# Editing a nanobody against a ProQ/FinO domain-containing protein

Target, a ProQ/FinO domain-containing protein: MVEAYKTWREYHPLAVGIFPDVRRIATGKGYSVRVAEKLIDMHTKRTKYVQALAQGGQRFRLDGTPDGEVTAEQREAAAQRLARRVEREAQSSNAG

Starting nanobody: DVQLVESGGGSVQAGGSLRLSCAASGKLSSNYAMGWFRQAPGKEREGVAAGSRGGGPPYYADSVKGRFTVSLDNAENTVYLQMNSLKPEDTALYYCAAGSGSYDYIGGYGIWFYWGQGTQVTVSS

Here is the predicted structure of the unmutated complex.
Amino acid sequence: MVEAYKTWREYHPLAVGIFPDVRRIATGKGYSVRVAEKLIDMHTKRTKYVQALAQGGQRFRLDGTPDGEVTAEQREAAAQRLARRVEREAQSSNAG
Amino acid sequence: DVQLVESGGGSVQAGGSLRLSCAASGKLSSNYAMGWFRQAPGKEREGVAAGSRGGGPPYYADSVKGRFTVSLDNAENTVYLQMNSLKPEDTALYYCAAGSGSYDYIGGYGIWFYWGQGTQVTVSS
Repeated sequence: MVEAYKTWREYHPLAVGIFPDVRRIATGKGYSVRVAEKLIDMHTKRTKYVQALAQGGQRFRLDGTPDGEVTAEQREAAAQRLARRVEREAQSSNAG
Repeated sequence: DVQLVESGGGSVQAGGSLRLSCAASGKLSSNYAMGWFRQAPGKEREGVAAGSRGGGPPYYADSVKGRFTVSLDNAENTVYLQMNSLKPEDTALYYCAAGSGSYDYIGGYGIWFYWGQGTQVTVSS
């Protein structure tokens, strides 16, 4: 479904307005709008996606068209989120 | 499928208070985030405050911390923005939004599924 799109598979930052595109694809294949919401929620929580935001750069629609940017504030917040995840993993490894 | 209806905007003198409300029609999952954005003429839209229905800590823009409070009423699918100590620079069109429940909503510019039409807030000196 959305996995057919390079922007999605390669975890490029998504356009802020991407939801209508994902909704259209999901409902066109007979899935509910709730599936489209969950796909975005799950995808954007993944470490690879948060890493892409921390690198910054352009945001893209599913067809690869640039649409917006990851702002400096957004990049910094993603980096902090990643640092928290690394810290939690290190603490779990050391808990013995 | 979800429509957002804002209310509570208006005009107020500097130092005053306003409370914005935004009710969502339709069902939102327990993991939705709802939040507030604003846009002044000639400026980019910016995130103001956001909360998660799942209960994570709220997000606030630095310019409003300590003055604005976001809260959610999950039973009524409603988000509020209590705005205290208002300044002329808070003048803007305020939008309600609902989106992914992850509080990785970076600066309010993350992925938002639904948007309201906006309610005007005007703060005079």

All structures and binding outcomes here are computed predictions, not laboratory measurements.

## I106W and F113Y

Together, I106W and F113Y are predicted to weaken binding. In the starting binder's CDR3 loop, I106 rests on target A77, and F113 lies against target F19, E37 and I40. Both replacements are larger and may crowd these sites, but the design has no reliable pose to show it.

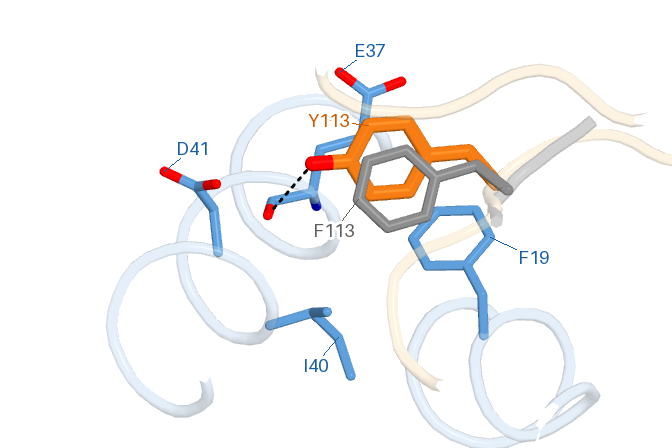
F113Y, with the old side chain in gray, the new one in orange, and target F19, E37, I40 and D41 in blue. Only one of the repeated predictions is pictured each time, with dashes for its possible hydrogen bonds; only those that persist from model to model count as bonds in the text.

## S29G and S102G

S29G and S102G leave predicted binding about the same. Binder position 29, in CDR1, only grazes target R34 either way, while glycine at 102 gives up most of the serine's packing against target K45. Neither serine seems essential, and the starting design remains the running best.

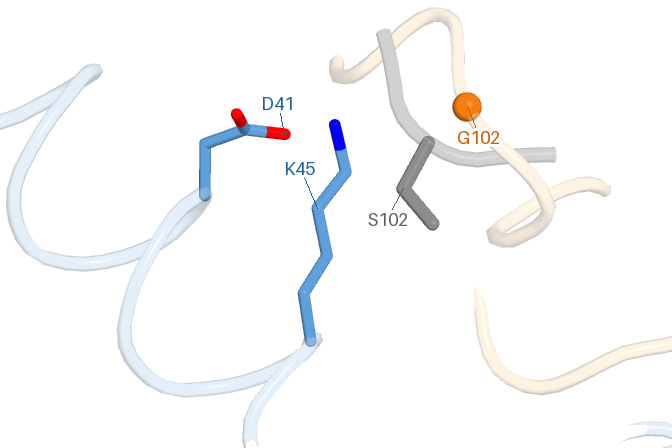
S102G beside target D41 and K45.

## Y32K and F113W

With Y32K and F113W, binding is predicted to weaken. Binder Y32, in CDR1, both packs against target E37 and hydrogen-bonds to it. Lysine could in principle pair with that acid, but no dependable pose emerges. Losing the tyrosine ring or overfilling the site of binder F113 could be responsible.

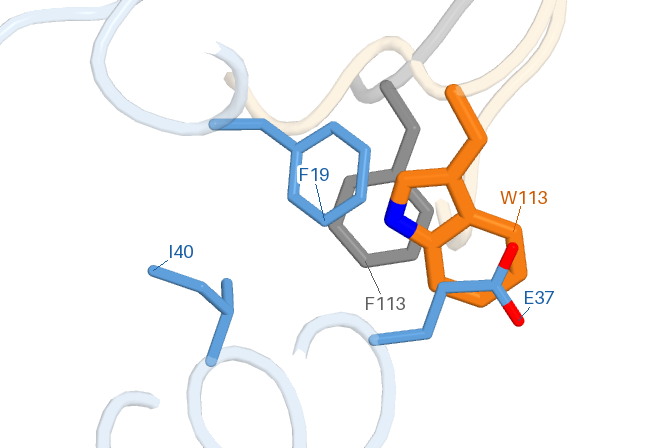
F113W among target F19, E37 and I40.

## Y59G and Y114K

Weaker binding is also predicted for Y59G with Y114K. Binder Y59, in CDR2, hydrogen-bonds to target E73, while binder Y114 leans on target F19 and hydrogen-bonds to target E37. The edits remove the groups making these contacts, and the design cannot be placed with confidence.

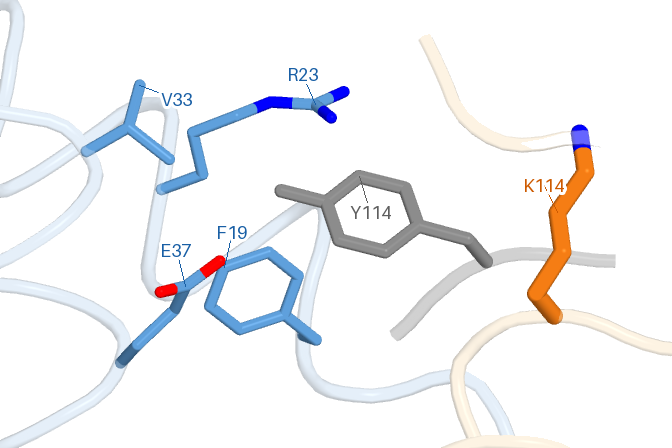
Y114K near target F19, R23, V33 and E37.

## G99R and I106L

G99R and I106L are predicted to strengthen binding greatly. Binder G99 has no lasting contact, whereas arginine reaches target D41 and forms a salt bridge. Binder S100 switches its hydrogen bond from target D41 to E37, and L106 rests on target A77 as isoleucine did.

The new charge pair is the likeliest source of the gain, although the edits are not tested apart. The gain comes despite binder E44 approaching the like-charged target E69. Both edits enter the running best.

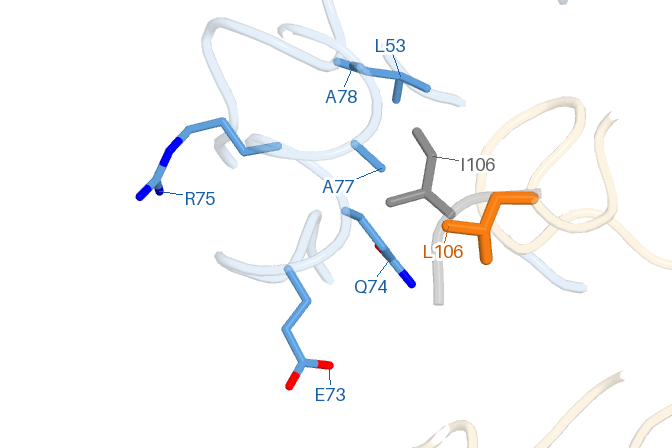
I106L near target L53, Q74, A77 and A78.

## S100F and I111T

The design with S100F and I111T is predicted to bind far more weakly. Binder F100 trades the hydrogen bond to target E37 for packing along target R34, E37 and K38. Binder I111 sits among the hydrophobic target residues L14, I18 and I40, but the smaller, polar threonine meets target T44 instead. Leaving that greasy patch plausibly costs more than the new ring can repay.

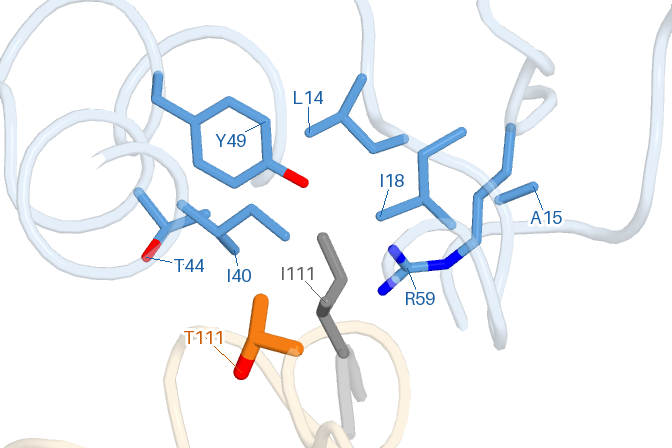
I111T with target L14, I18, I40 and T44.

## S100Y and G110N

S100Y with G110N is predicted to strengthen binding. Binder Y100 gives up serine's hydrogen bond and lies across target E37, K38 and D41, a reminder that charged side chains also offer carbon surfaces to a ring. Binder G110 only brushes target V16, and N110 has no steady partner, so the tyrosine seems the likelier contributor.

Elsewhere, binder Y32 regains packing against target E37, and binder E44 no longer sits close to target E69. Both edits are carried forward.

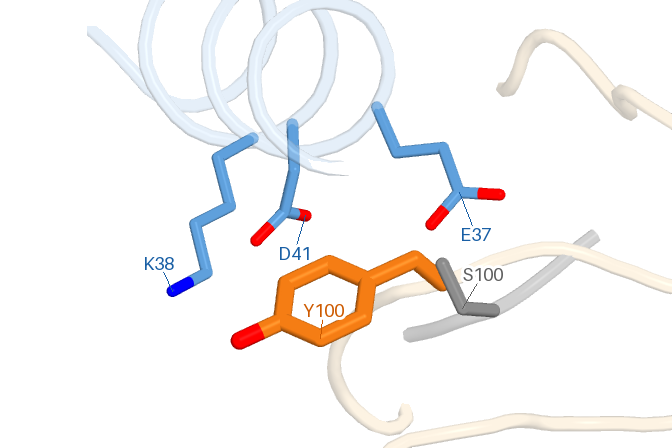
S100Y against target E37, K38 and D41.

## G108T and I111V

G108T and I111V are predicted to weaken binding. The shorter binder V111 keeps target I18 and I40 but loses L14 and V16, while T108 merely skims target Y49 and L53. Binder Y109 also lifts off target L53 and A77, and binder E44 and E46 approach the acidic target E69 and E73. As with threonine, the result suggests that position 111 benefits from isoleucine's full bulk.

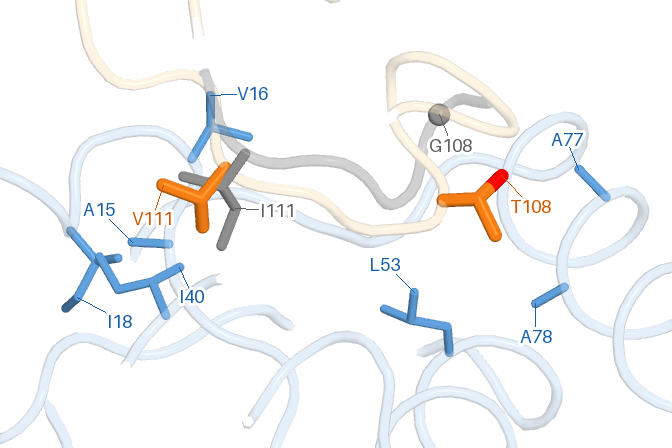
I111V and G108T with target V16, I18, I40 and L53.

## G107R and Y114A

A large drop in binding is predicted for G107R and Y114A. Alanine cannot reproduce binder Y114's packing against target F19 and E37, or its hydrogen bond to E37. Binder G107 has no steady contact to lose, though arginine might crowd the loop. With no trustworthy pose, either edit could be at fault.

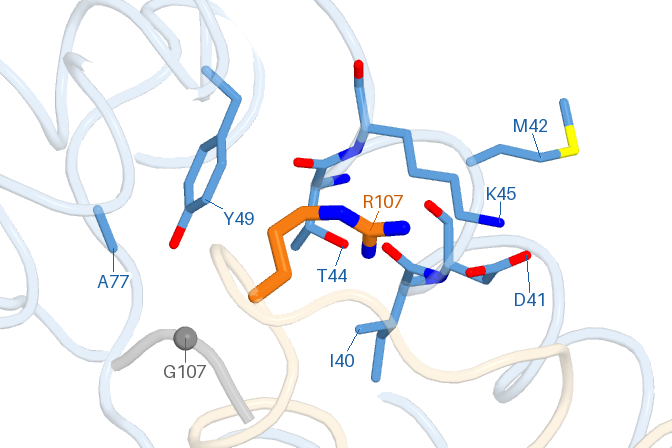
G107R laid onto the earlier design's pose, near target D41, T44, K45 and Y49.

## Y32K and Y114I

Y32K and Y114I are predicted to weaken binding sharply. Both binder tyrosines press against target E37 and hydrogen-bond to it, and without them no convincing pose is found. A positive charge at 32 and plain hydrophobic bulk at 114 apparently cannot replace this pair of hydroxyl-bearing rings.

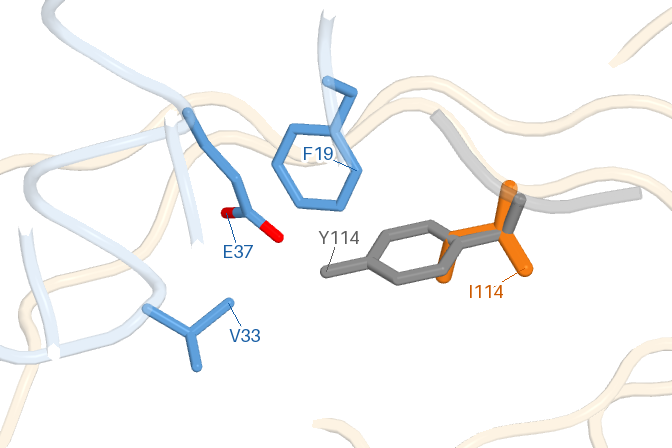
Y114I laid onto the earlier design's pose, beside target F19, V33 and E37.

## Y100S and W112Y

Combining Y100S and W112Y is predicted to weaken binding greatly. Serine removes the binder ring covering target E37, K38 and D41, while binder W112 only grazes target V16. Earlier designs hold a pose with S100, yet this one has no reliable pose, so the lost packing may not be the whole explanation. W112 might help shape the loop.

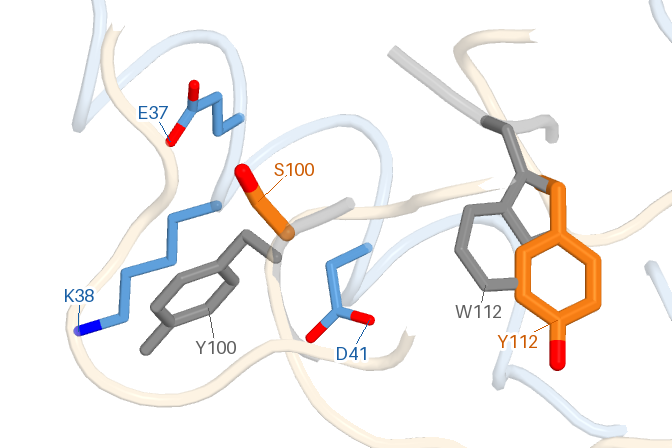
Y100S and W112Y, with target E37, K38 and D41.

## R99G and G101F

Much weaker binding is predicted for R99G with G101F. Reverting binder R99 removes its salt bridge to target D41, and phenylalanine adds bulk where binder G101 just reaches the same acid. The pose is uncertain, so crowding remains only a possibility.

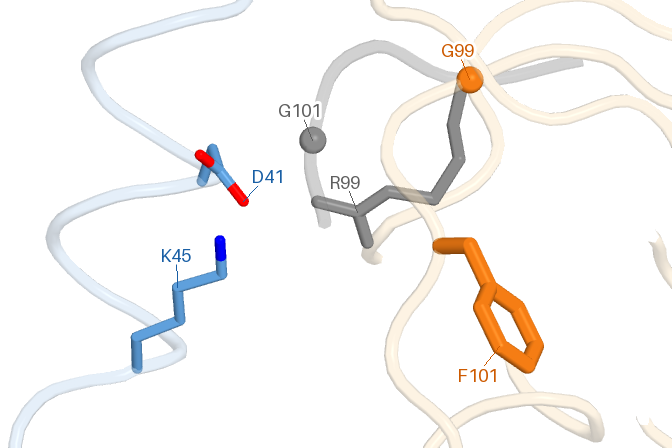
R99G and G101F laid onto the earlier design's pose, by target D41 and K45.

## R99L and Y109L

R99L and Y109L are predicted to weaken binding severely. Leucine at binder position 99 has no charge to offer target D41, and at 109 it replaces a ring that rests on target L53, A77 and A78. No dependable pose results. Both replacements of R99 fit a role for its salt bridge, though neither is tested alone.

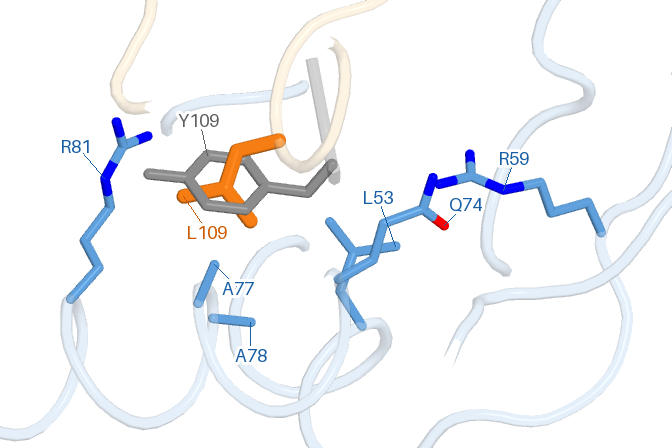
Y109L near target L53, A77, A78 and R81.

## Y100N and G108N

With Y100N and G108N, predicted binding falls steeply. Binder N100 hydrogen-bonds to target E37, and N108 to target T44, but the broad packing of Y100 is gone. The pose shifts: binder Y32 loses its hold on target E37, Y109 leaves target L53, and E46 nears the like-charged target E73. The new hydrogen bonds do not appear to cover these losses.

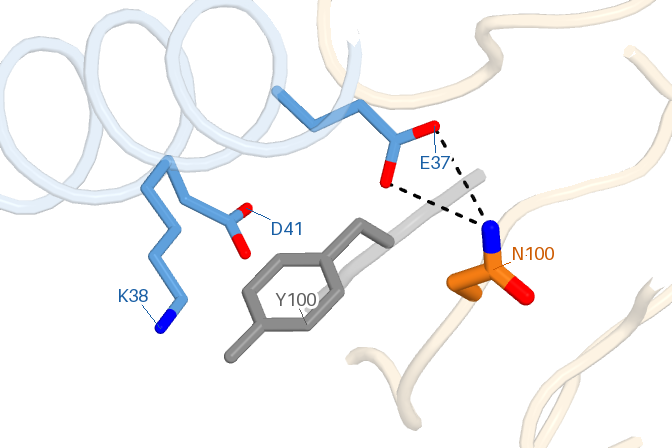
Y100N beside target E37, K38 and D41.

## G101R and F113M

G101R and F113M are predicted to weaken binding greatly. Binder position 101 lies near target D41, but an arginine there yields no credible pose in this design. There may be too little room for it, or flexible methionine may be a poor substitute for binder F113's flat ring against target F19, E37 and I40.

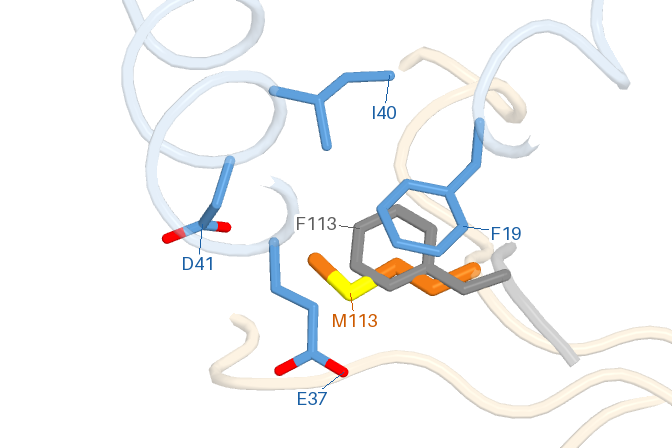
F113M among target F19, E37, I40 and D41.

## A33V and G108D

A33V and G108D are predicted to strengthen binding. Binder G108 scarcely reaches target R59 and Q74. Aspartate forms a salt bridge with target R59, hydrogen-bonds to target Y49 and, through backbone, to T44, and nestles against target T44, Y49 and L53. Its charge may supply what threonine and asparagine lacked here.

The pose shifts, with binder L106 gaining a backbone hydrogen bond to target R81 and N110 engaging target Q74. In exchange, binder D104 loses its salt bridge to target R81, and Y109 leaves target L53 and A77. Binder position 33 makes no steady contact before or after, though an indirect effect is possible. Both edits join the running best.

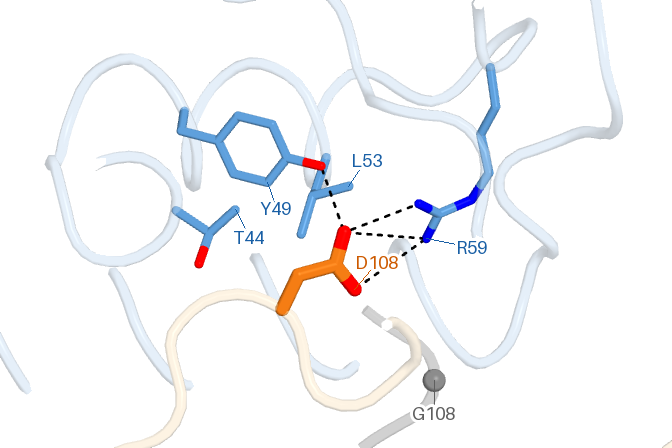
G108D, with the old binder laid onto the new pose, near target T44, Y49, L53 and R59.

## Y105W and Y114Q

Y105W with Y114Q is predicted to weaken binding sharply. Binder Y105 lies against target K45 and R85 and hydrogen-bonds to R85; tryptophan is bulkier and lacks its hydroxyl. Glutamine at 114 can hydrogen-bond but offers target F19 no ring. The design has no reliable pose, and the two effects cannot be separated.

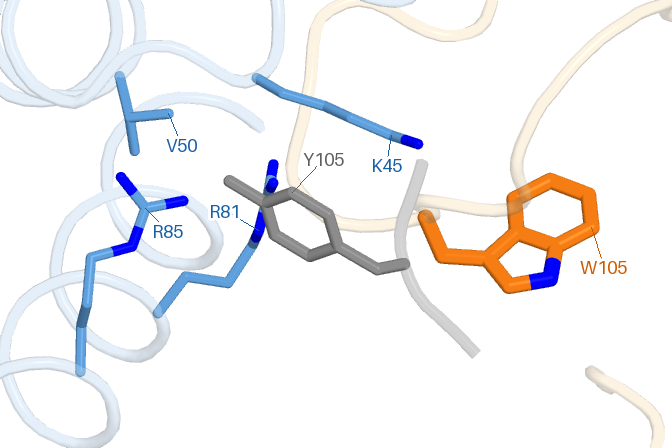
Y105W laid onto the earlier design's pose, near target K45, V50, R81 and R85.

## What this target wants from a binder

The best design overall carries A33V, G99R, S100Y, I106L, G108D and G110N, and is predicted to bind far more strongly than the start.

Final nanobody: DVQLVESGGGSVQAGGSLRLSCAASGKLSSNYVMGWFRQAPGKEREGVAAGSRGGGPPYYADSVKGRFTVSLDNAENTVYLQMNSLKPEDTALYYCAARYGSYDYLGDYNIWFYWGQGTQVTVSS

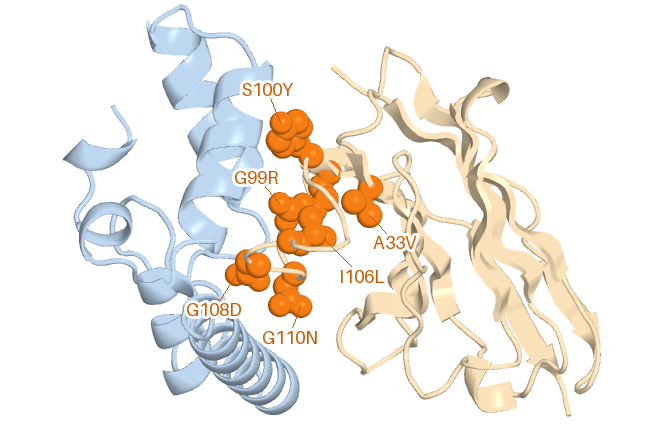
The final complex, with the target in pale blue, the binder in pale orange and the side chains that differ from the start as orange spheres.

The predictions favor an interface carried mostly by CDR3, though paired edits make each position's role an inference. They favor well-placed opposite charges: binder R99 against target D41, and binder D108 against target R59.

They also favor aromatic rings around target E37, supplied by binder Y32, Y100, F113 and Y114, with the last two also covering target F19. Binder I111 suits the hydrophobic patch at target V16 and I18, and binder Y105 suits target K45 and R85. Hydrogen bonds from binder N110 to target Q74, and from the backbone of binder L106 and G107 to target R81, add support, as does a salt bridge from framework D1 to target R23.

The predictions argue against replacing those rings, even with other aromatics, shrinking I111 or removing the charge at 99. Bulky residues at binder glycines 101 and 107 appear only in designs predicted to bind far more weakly, and extra hydrogen bonds seem a poor trade when they cost established packing.